# Shaping a nanobody interface against FKBP1A

FKBP1A is a small peptidyl-prolyl cis-trans isomerase, well known for binding the drugs FK506 and rapamycin.

Target sequence: MGVQVETITEGDGRTFPKKGQTVVVHYVGSLENGKKFDSSRDRNKPFKFIIGRCEVIRGWEEGVAQMSVGQRARLTCSPDFAYGATGHPGIIPPNATLTFDVELLRLE

The site was a pocket lined by the target's Tyr27, Phe37, Asp38, Phe47, Val56, Ile57, Trp60, Tyr83 and Phe100. Its rim included Lys35, Arg43 and the loop from His88 to Ile91.

Starting nanobody: EVQLVESGGGVVQPGRSLRLSCAASGFTFSLYVMHWVRQAPGKGLEWIGNIFEDFPAYYNPSLKSLVTISRDDSTNTLYLQMNSLRAEDTAIYYCAREDFDGGRRYRVFDYWGKGTLVTVSS

Folding the sequences together gives this model.
């Protein structure tokens, strides 16, 4: 298993994140049962991270790298590509498959 | 400016119960994961548990039978109920806010209160 990337809205098809770039996204994260556990849209604050620096779970490192600017996609992350057997206590249970609705807003 | 203010500490006899409060301001309280952490004299920090939205509260397994965490989003207040208090529960009790983003690998506590002292003494 790993990360499955399903396009919701196509991006520009040419501008892809490169290792070391700051990636700016909006996202909604859901548990396997559909329960939302987080949303940058609810906070009205895009999330930024530097791709290739292990700041984010592996499913994001590999999944967002496949997205072009403007693309919105559903990332389905197996536990090994998310929080594994440990989970994120209080929020993400052990061995959870996670789904993220991610929109790649821009690169900086 | 984010503020977290704990209250309800004091001197209490062993075997009694105590409820601590954490008043939050300067942010949208309902959107954040909140934690309780304590520090006994001369010891390191000990995580007590957390609570997020309508998810069940999650606790340090060693303390699970002794504590209950709740929150009231209408009053922006986090609570810690402690039962059957023991001398070893003497500590400064802190509330803390987690800066959680759903893709982030690491847990980050970005704001802490100043703490409230609980002394369990006969």
């Amino acid at each position: 298993m790993g990360v499955q990337v399903e396009t919701i809205t196509e991006g520009d098809g040419r501008t892809f994140p490169k290792k070391g770039q700051t990636v700016v996204v909006h996202y909604v994260g859901s548990l396997e049962n559909g329960k939302k556990f987080d949303s940058s849209r609810d906070r009205n604050k895009p999330f930024k991270f530097i791709i290739g620096r292990c700041e984010v779970i592996r499913g994001w490192e590999e999944g967002v790298a496949q997205m072009s600017v403007g693309q919105r996609a559903r990332l389905t992350c197996s536990p090994d590509f998310a929080y594994g057997a440990t989970g994120h206590p209080g929020i993400i249970p052990p061995n959870a498959t996670l789904t993220f609705d991610v929109e790649l807003l821009r690169l900086e | 400016e984010v503020q977290l203010v704990e209250s309800g500490g004091g001197v209490v006899q062993p075997g009694r119960s105590l409820r601590l409060s954490c008043a939050a301001s300067g942010f949208t309280f309902s959107l954040y994961v909140m934690h309780w952490v304590r520090q006994a004299p001369g010891k390191g920090l000990e995580w007590i548990g957390n609570i997020f939205e309508d998810f069940p509260a999650y606790y340090n397994p060693s303390l699970k039978s002794l504590v209950t965490i709740s929150r009231d989003d209408s009053t922006n207040t986090l609570y810690l109920q402690m039962n059957s208090l023991r001398a070893e529960d003497t500590a400064i009790y802190y509330c803390a806010r987690e800066d959680f983003d759903g893709g982030r690998r690491y847990r980050v506590f970005d704001y802490w209160g100043k703490g409230t002292l609980v002394t369990v003494s006969s």

Numbering is sequential along each chain and follows no antibody scheme. Substitutions always refer to the binder, and each variant was made from, and compared with, the running best. All structures and outcomes were computed, and none was measured in an assay.

## 1. Asp54Ser

Asp54Ser, in CDR2, left predicted binding about the same and was not kept. The aspartate had formed a salt bridge with target Lys35, whereas serine found no lasting partner. The bridge apparently contributed little, as is common where water competes for charged groups.

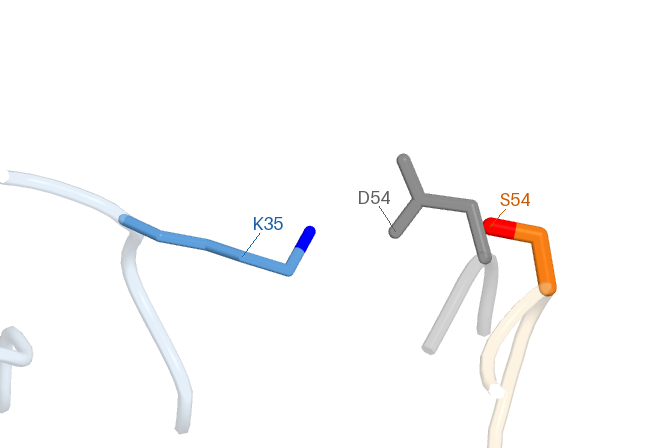
Asp54Ser beside target Lys35, with the old side chain gray, the new one orange and target residues blue. Only one of the repeated predictions is pictured each time, with dashes for its possible hydrogen bonds; the discussion ignores those that don't recur across predictions.

## 2. Phe52Arg

Phe52Arg, in CDR2, was neutral in silico and was set aside. Arginine preserved the packing against target Phe37 and Ile91 and added a hydrogen bond to the Phe37 backbone, while binder Asp54 lost its salt bridge. The cost of partly burying a charge may have offset the new bond.

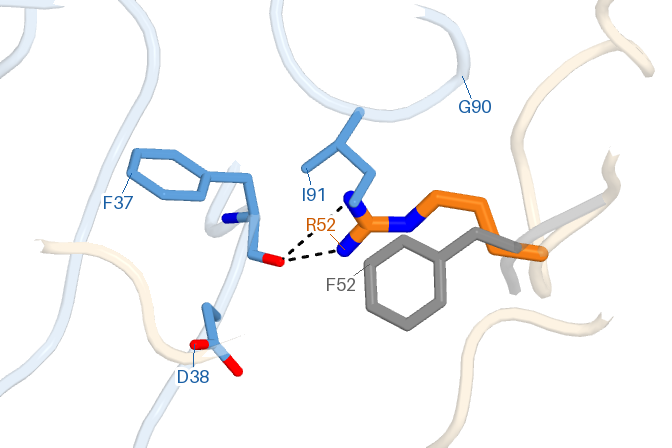
Phe52Arg with target Phe37, Asp38, Gly90 and Ile91.

## 3. Gly102Ile and Arg104Leu

Together, Gly102Ile and Arg104Leu in CDR3 made a far poorer predicted binder and were discarded. The glycine backbone had hydrogen-bonded to target Tyr27, Asp38 and Tyr83, and the arginine backbone to Tyr83. The variant could not be placed reliably. Crowding in the pocket was plausible, but neither substitution could be singled out.

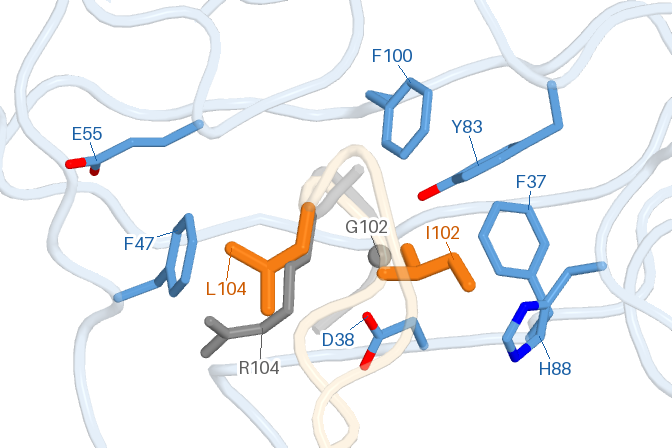
Gly102Ile and Arg104Leu with target residues including Phe37, Asp38 and Tyr83.

## 4. Glu53Arg and Arg107Ile

Glu53Arg in CDR2 and Arg107Ile in CDR3 gave a predicted gain, and this variant became the running best. Position 53 stayed peripheral, grazing target Asp42 instead of Lys36. Isoleucine still lay against target His88 but gave up the arginine's hydrogen bonds to His88 and the Pro89 backbone. Binder Phe55 also lost contact with target Leu31. These contacts did not explain the gain, which belonged to the pair.

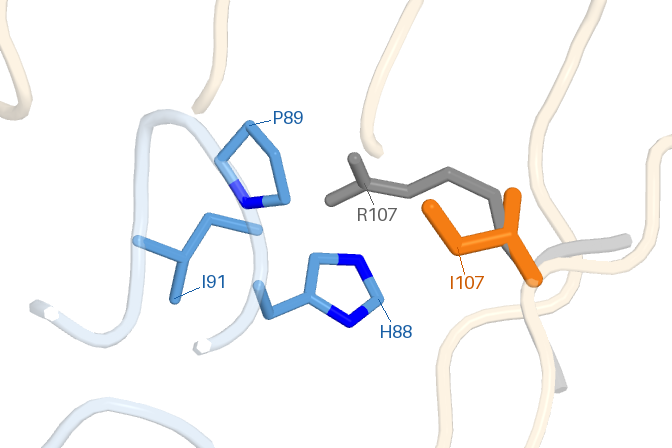
Arg107Ile with target His88, Pro89 and Ile91.

## 5. Phe100Asn

Predicted binding hardly changed with Phe100Asn in CDR3, which was not retained. The ring had rested against target Phe37, Asp38, His88 and Ile91, while asparagine only brushed Tyr27, Asp38 and Arg43. Other contacts shifted and may have compensated: binder Phe52 gained packing against target Phe37, and binder Asp101 escaped the like charge of target Asp38, although some pocket hydrogen bonds were lost.

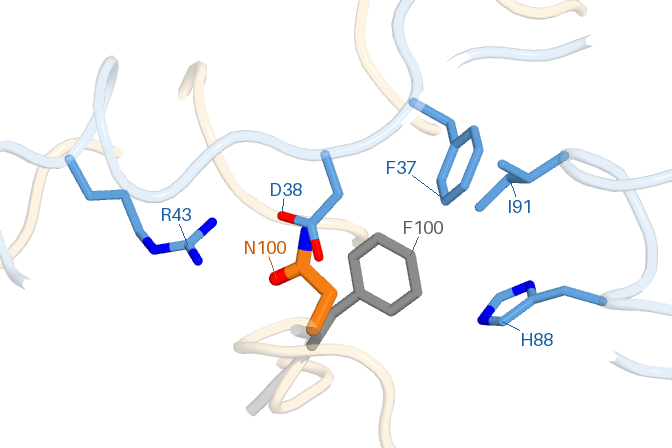
Phe100Asn with target Phe37, Asp38, Arg43, His88 and Ile91.

## 6. Leu31Gly and Phe55Leu

The variant combining Leu31Gly in CDR1 with Phe55Leu in CDR2 underperformed in silico and was dropped. Glycine lost the packing against target Arg43. At position 55, the ring had contacted target Lys35, Phe37 and Ile91, but leucine only skimmed Gly90, and binder Asp54 lost its salt bridge. Reduced packing at either position could have been responsible.

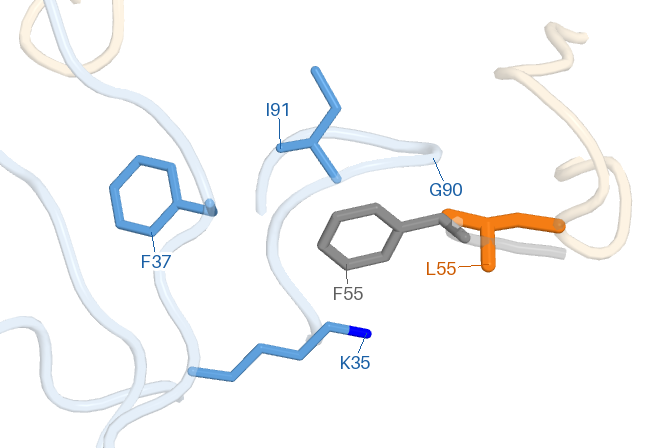
Phe55Leu with target Lys35, Phe37, Gly90 and Ile91.

## 7. Arg53Lys

Arg53Lys made no appreciable difference to predicted binding, so arginine stayed. Its marginal contact with target Asp42 vanished, and binder Asp54 exchanged its salt bridge to target Lys35 for a backbone hydrogen bond. Such tolerance fitted a conservative change at the edge of the interface.

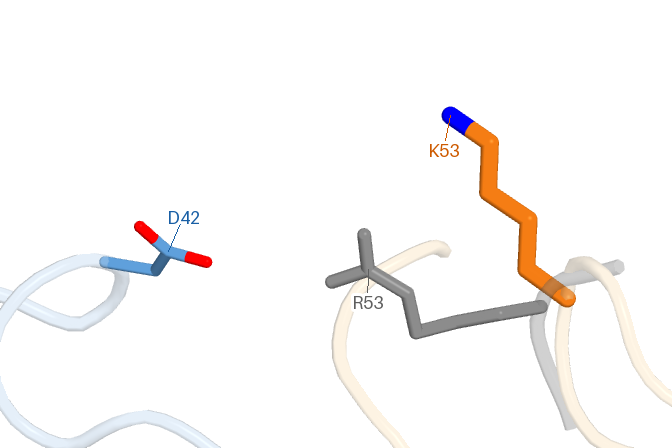
Arg53Lys with target Asp42.

## 8. Glu98Thr

Glu98Thr, in CDR3, was predicted to weaken binding and was rejected. Glutamate had hydrogen-bonded to target His88, and the shorter threonine made no stable contact. Binder Phe52 and Phe100 gained some packing, while binder Phe55 parted from target Ile91. The result suggested that the reach and charge of glutamate suited the histidine.

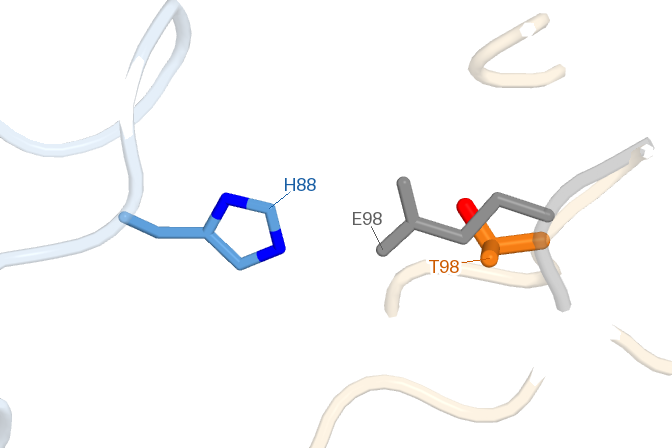
Glu98Thr with target His88.

## 9. Tyr58Phe and Glu98Ala

Pairing Tyr58Phe in CDR2 with Glu98Ala brought a predicted loss, and neither was kept. Phenylalanine covered target Pro89 and Gly90 just as tyrosine had. Alanine could not bond to target His88, and binder Gly102 lost its backbone bond to target Tyr83. Given variant 8, the missing glutamate was the likelier cause.

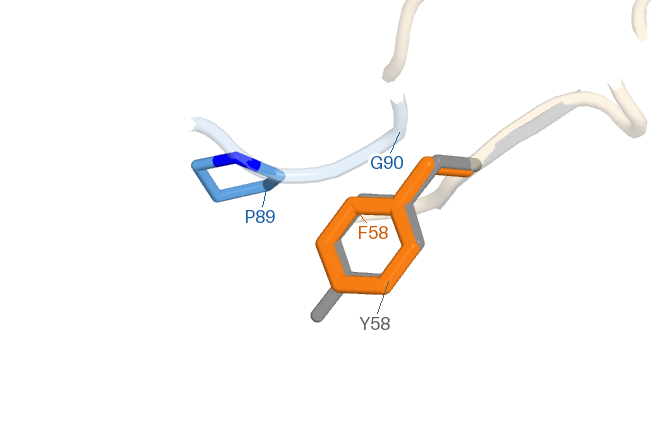
Tyr58Phe with target Pro89 and Gly90.

## 10. Phe52Tyr

Phe52Tyr produced a better predicted binder and was carried forward. In the running best, phenylalanine had packed only against target Ile91. Tyrosine kept that contact, added packing against target Phe37 and hydrogen-bonded to its backbone. Arginine had made similar contacts without benefit, so the advantage probably lay in presenting a donor on an uncharged ring.

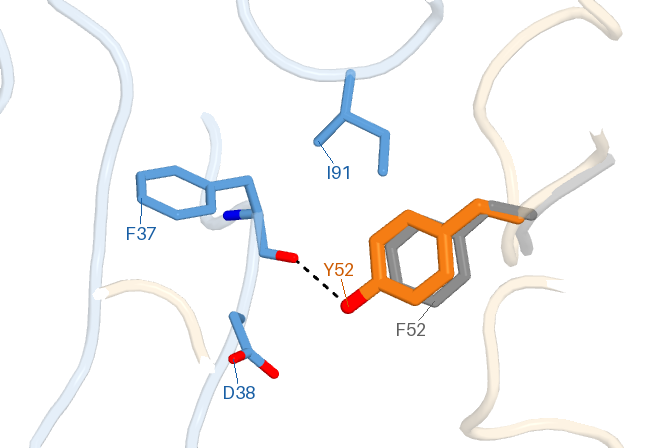
Phe52Tyr with target Phe37, Asp38 and Ile91.

## 11. Asn50Leu

Asn50Leu, in CDR2, roughly matched the running best in silico and was not adopted. A hydrogen bond to the backbone of target Pro89 gave way to glancing contacts with His88 and Pro89. That bond therefore seemed dispensable.

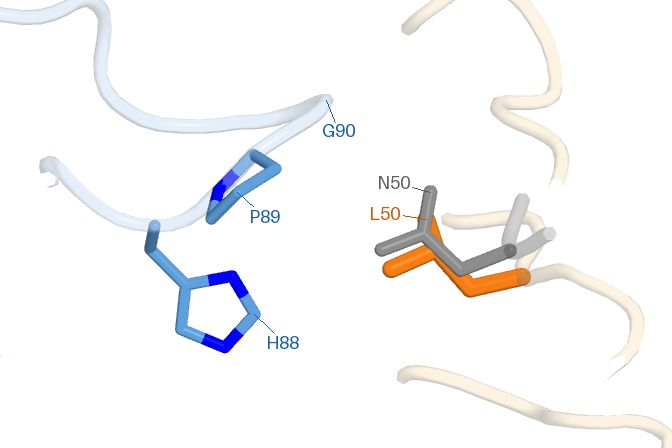
Asn50Leu with target His88, Pro89 and Gly90.

## 12. Val33Leu and Glu98Thr

Val33Leu in CDR1, combined with Glu98Thr, yielded a poorer predicted binder, leaving the running best unchanged. Leucine met target Ile91 as valine had, while threonine again lost the bond to target His88. Glu98Thr had been unfavorable alone and could have accounted for the result.

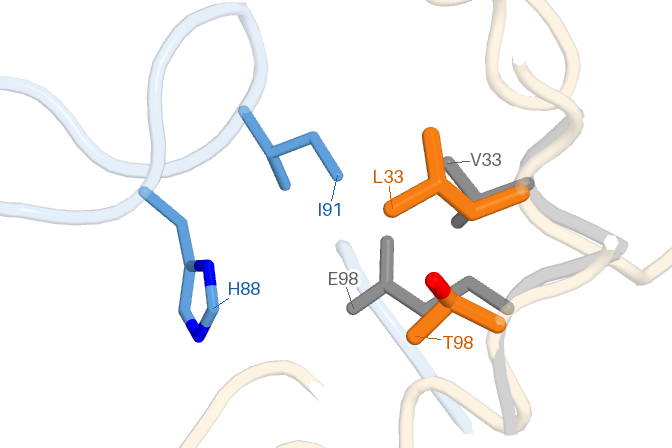
Val33Leu and Glu98Thr with target His88 and Ile91.

## 13. Glu98Thr and Gly102Val

Glu98Thr with Gly102Val caused a large predicted loss, and both were discarded. The bond to target His88 disappeared again. Valine packed against target Tyr27, Phe37, Asp38, Tyr83 and Phe100, but the backbone bond to Tyr27 was lost. The drop exceeded that seen earlier for Glu98Thr alone, suggesting that a branched side chain strained the loop in the pocket despite the added contacts.

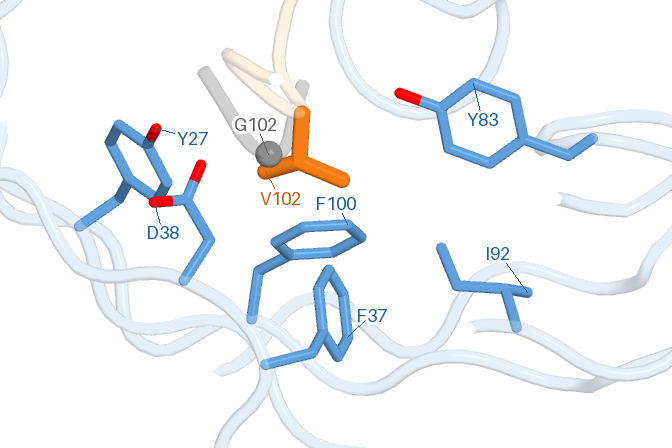
Gly102Val with target residues including Tyr27, Phe37, Asp38 and Tyr83.

## 14. Phe55Gln and Gly103Leu

Phe55Gln and the CDR3 substitution Gly103Leu were together predicted to weaken binding greatly and were dropped. Glutamine replaced the ring's packing with faint contacts to target Lys35 and Gly90. Leucine kept the backbone bond to target Ile57, added one to Tyr83 and reached target Phe100. Binder Asp54 lost its salt bridge, and binder Asp101 its bond to target Tyr27. Both lost rim packing and pocket crowding may have contributed.

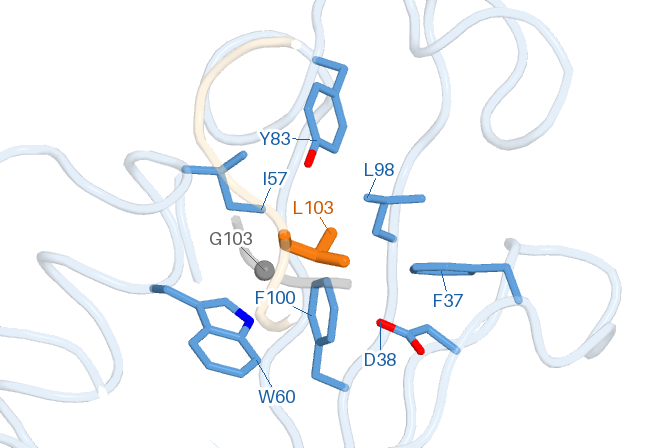
Gly103Leu with target residues including Ile57, Trp60, Tyr83 and Phe100.

## 15. Pro56His

With Pro56His in CDR2, the nanobody was a far poorer predicted binder, so proline stayed. Proline had only grazed target Gly90, yet the variant had no dependable modelled position. Direct contacts did not explain this. Because proline restricts the backbone, it may have held CDR2 in shape.

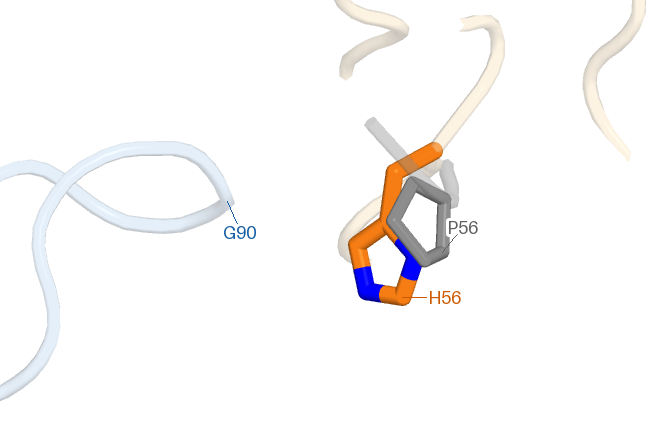
Pro56His near target Gly90, with the variant laid onto the earlier design's pose.

## 16. Phe55Val

Phe55Val underperformed in silico and was not kept. Packing against target Lys35, Phe37 and Ile91 shrank to a light touch on Gly90, and binder Asp54 lost its salt bridge. Since removing that bridge had mattered little in variant 1, the missing ring was the likelier cause. Valine was hydrophobic but probably too short to span this patch.

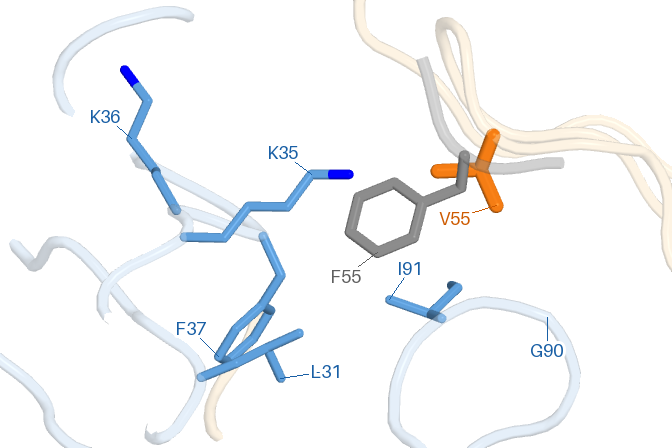
Phe55Val with target residues including Lys35, Phe37, Gly90 and Ile91.

## 17. Tyr52Trp

Tyr52Trp brought neither a predicted gain nor a loss, and tyrosine remained. Tryptophan kept the hydrogen bond to the backbone of target Phe37 and the packing against Ile91. It no longer packed against Phe37, while binder Phe55 gained contact with target Leu31. This fitted a preference for an aromatic donor.

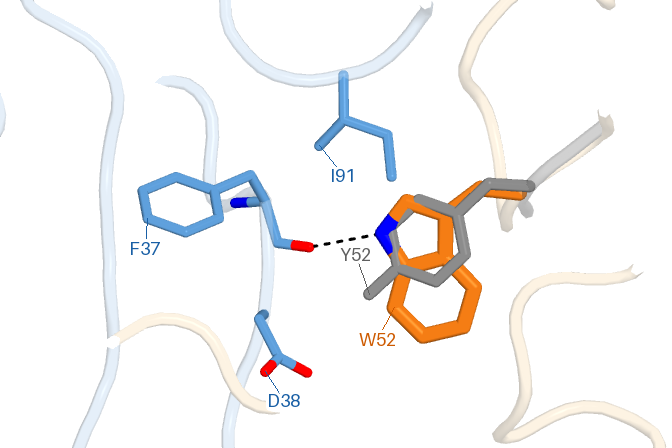
Tyr52Trp with target Phe37, Asp38 and Ile91.

## 18. Asp101His

Asp101His, in CDR3, was predicted to strengthen binding and joined the running best. Aspartate had formed a salt bridge with target Arg43 and a hydrogen bond with Tyr27, but sat close to the negative Asp38. Histidine hydrogen-bonded to Arg43 and preserved packing against target Phe47. Relief of charge repulsion plausibly outweighed the lost contacts, which included binder Leu31 against target Arg43 and binder Tyr52's packing against target Phe37.

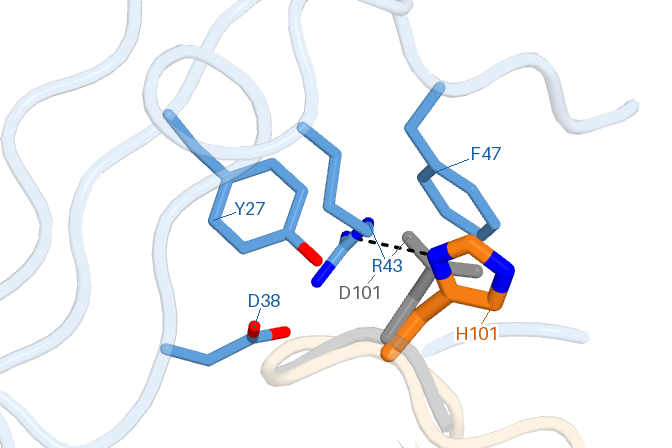
Asp101His with target Tyr27, Asp38, Arg43 and Phe47.

## What this target wants from a binder

The overall best design carried Phe52Tyr, Glu53Arg, Asp101His and Arg107Ile, and was a far better predicted binder than the start.

Final sequence: EVQLVESGGGVVQPGRSLRLSCAASGFTFSLYVMHWVRQAPGKGLEWIGNIYRDFPAYYNPSLKSLVTISRDDSTNTLYLQMNSLRAEDTAIYYCAREDFHGGRRYIVFDYWGKGTLVTVSS

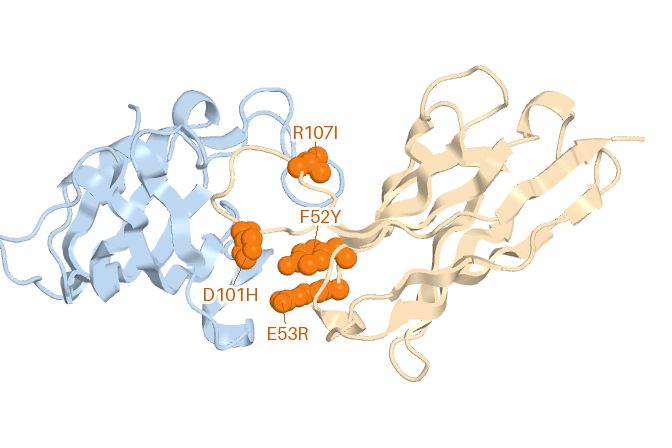
The final complex, with the target pale blue, the binder pale orange and side chains that differ from the start as orange spheres.

In the confidently modelled final complex, binder residues 102 to 105 used their backbone to hydrogen-bond with target Tyr27, Asp38, Glu55, Ile57 and Tyr83. The predictions favored glycine at binder positions 102 and 103, although larger residues were tried only alongside other substitutions. They also favored glutamate at 98 to reach target His88, and histidine over aspartate at 101, near target Asp38.

At the rim, the predictions favored aromatic residues facing target Phe37 and Ile91: phenylalanine at binder position 55, and a ring with a hydrogen-bond donor, tyrosine or tryptophan, at 52. Binder Arg53 and Ile107 were favored as a pair, with lysine serving equally at 53. Binder positions 50, 54 and 100 each tolerated the replacement tried.

The changes to avoid, by these predictions, were adding bulk at the binder's pocket glycines, shortening Glu98, removing the ring of Phe55 and replacing Pro56.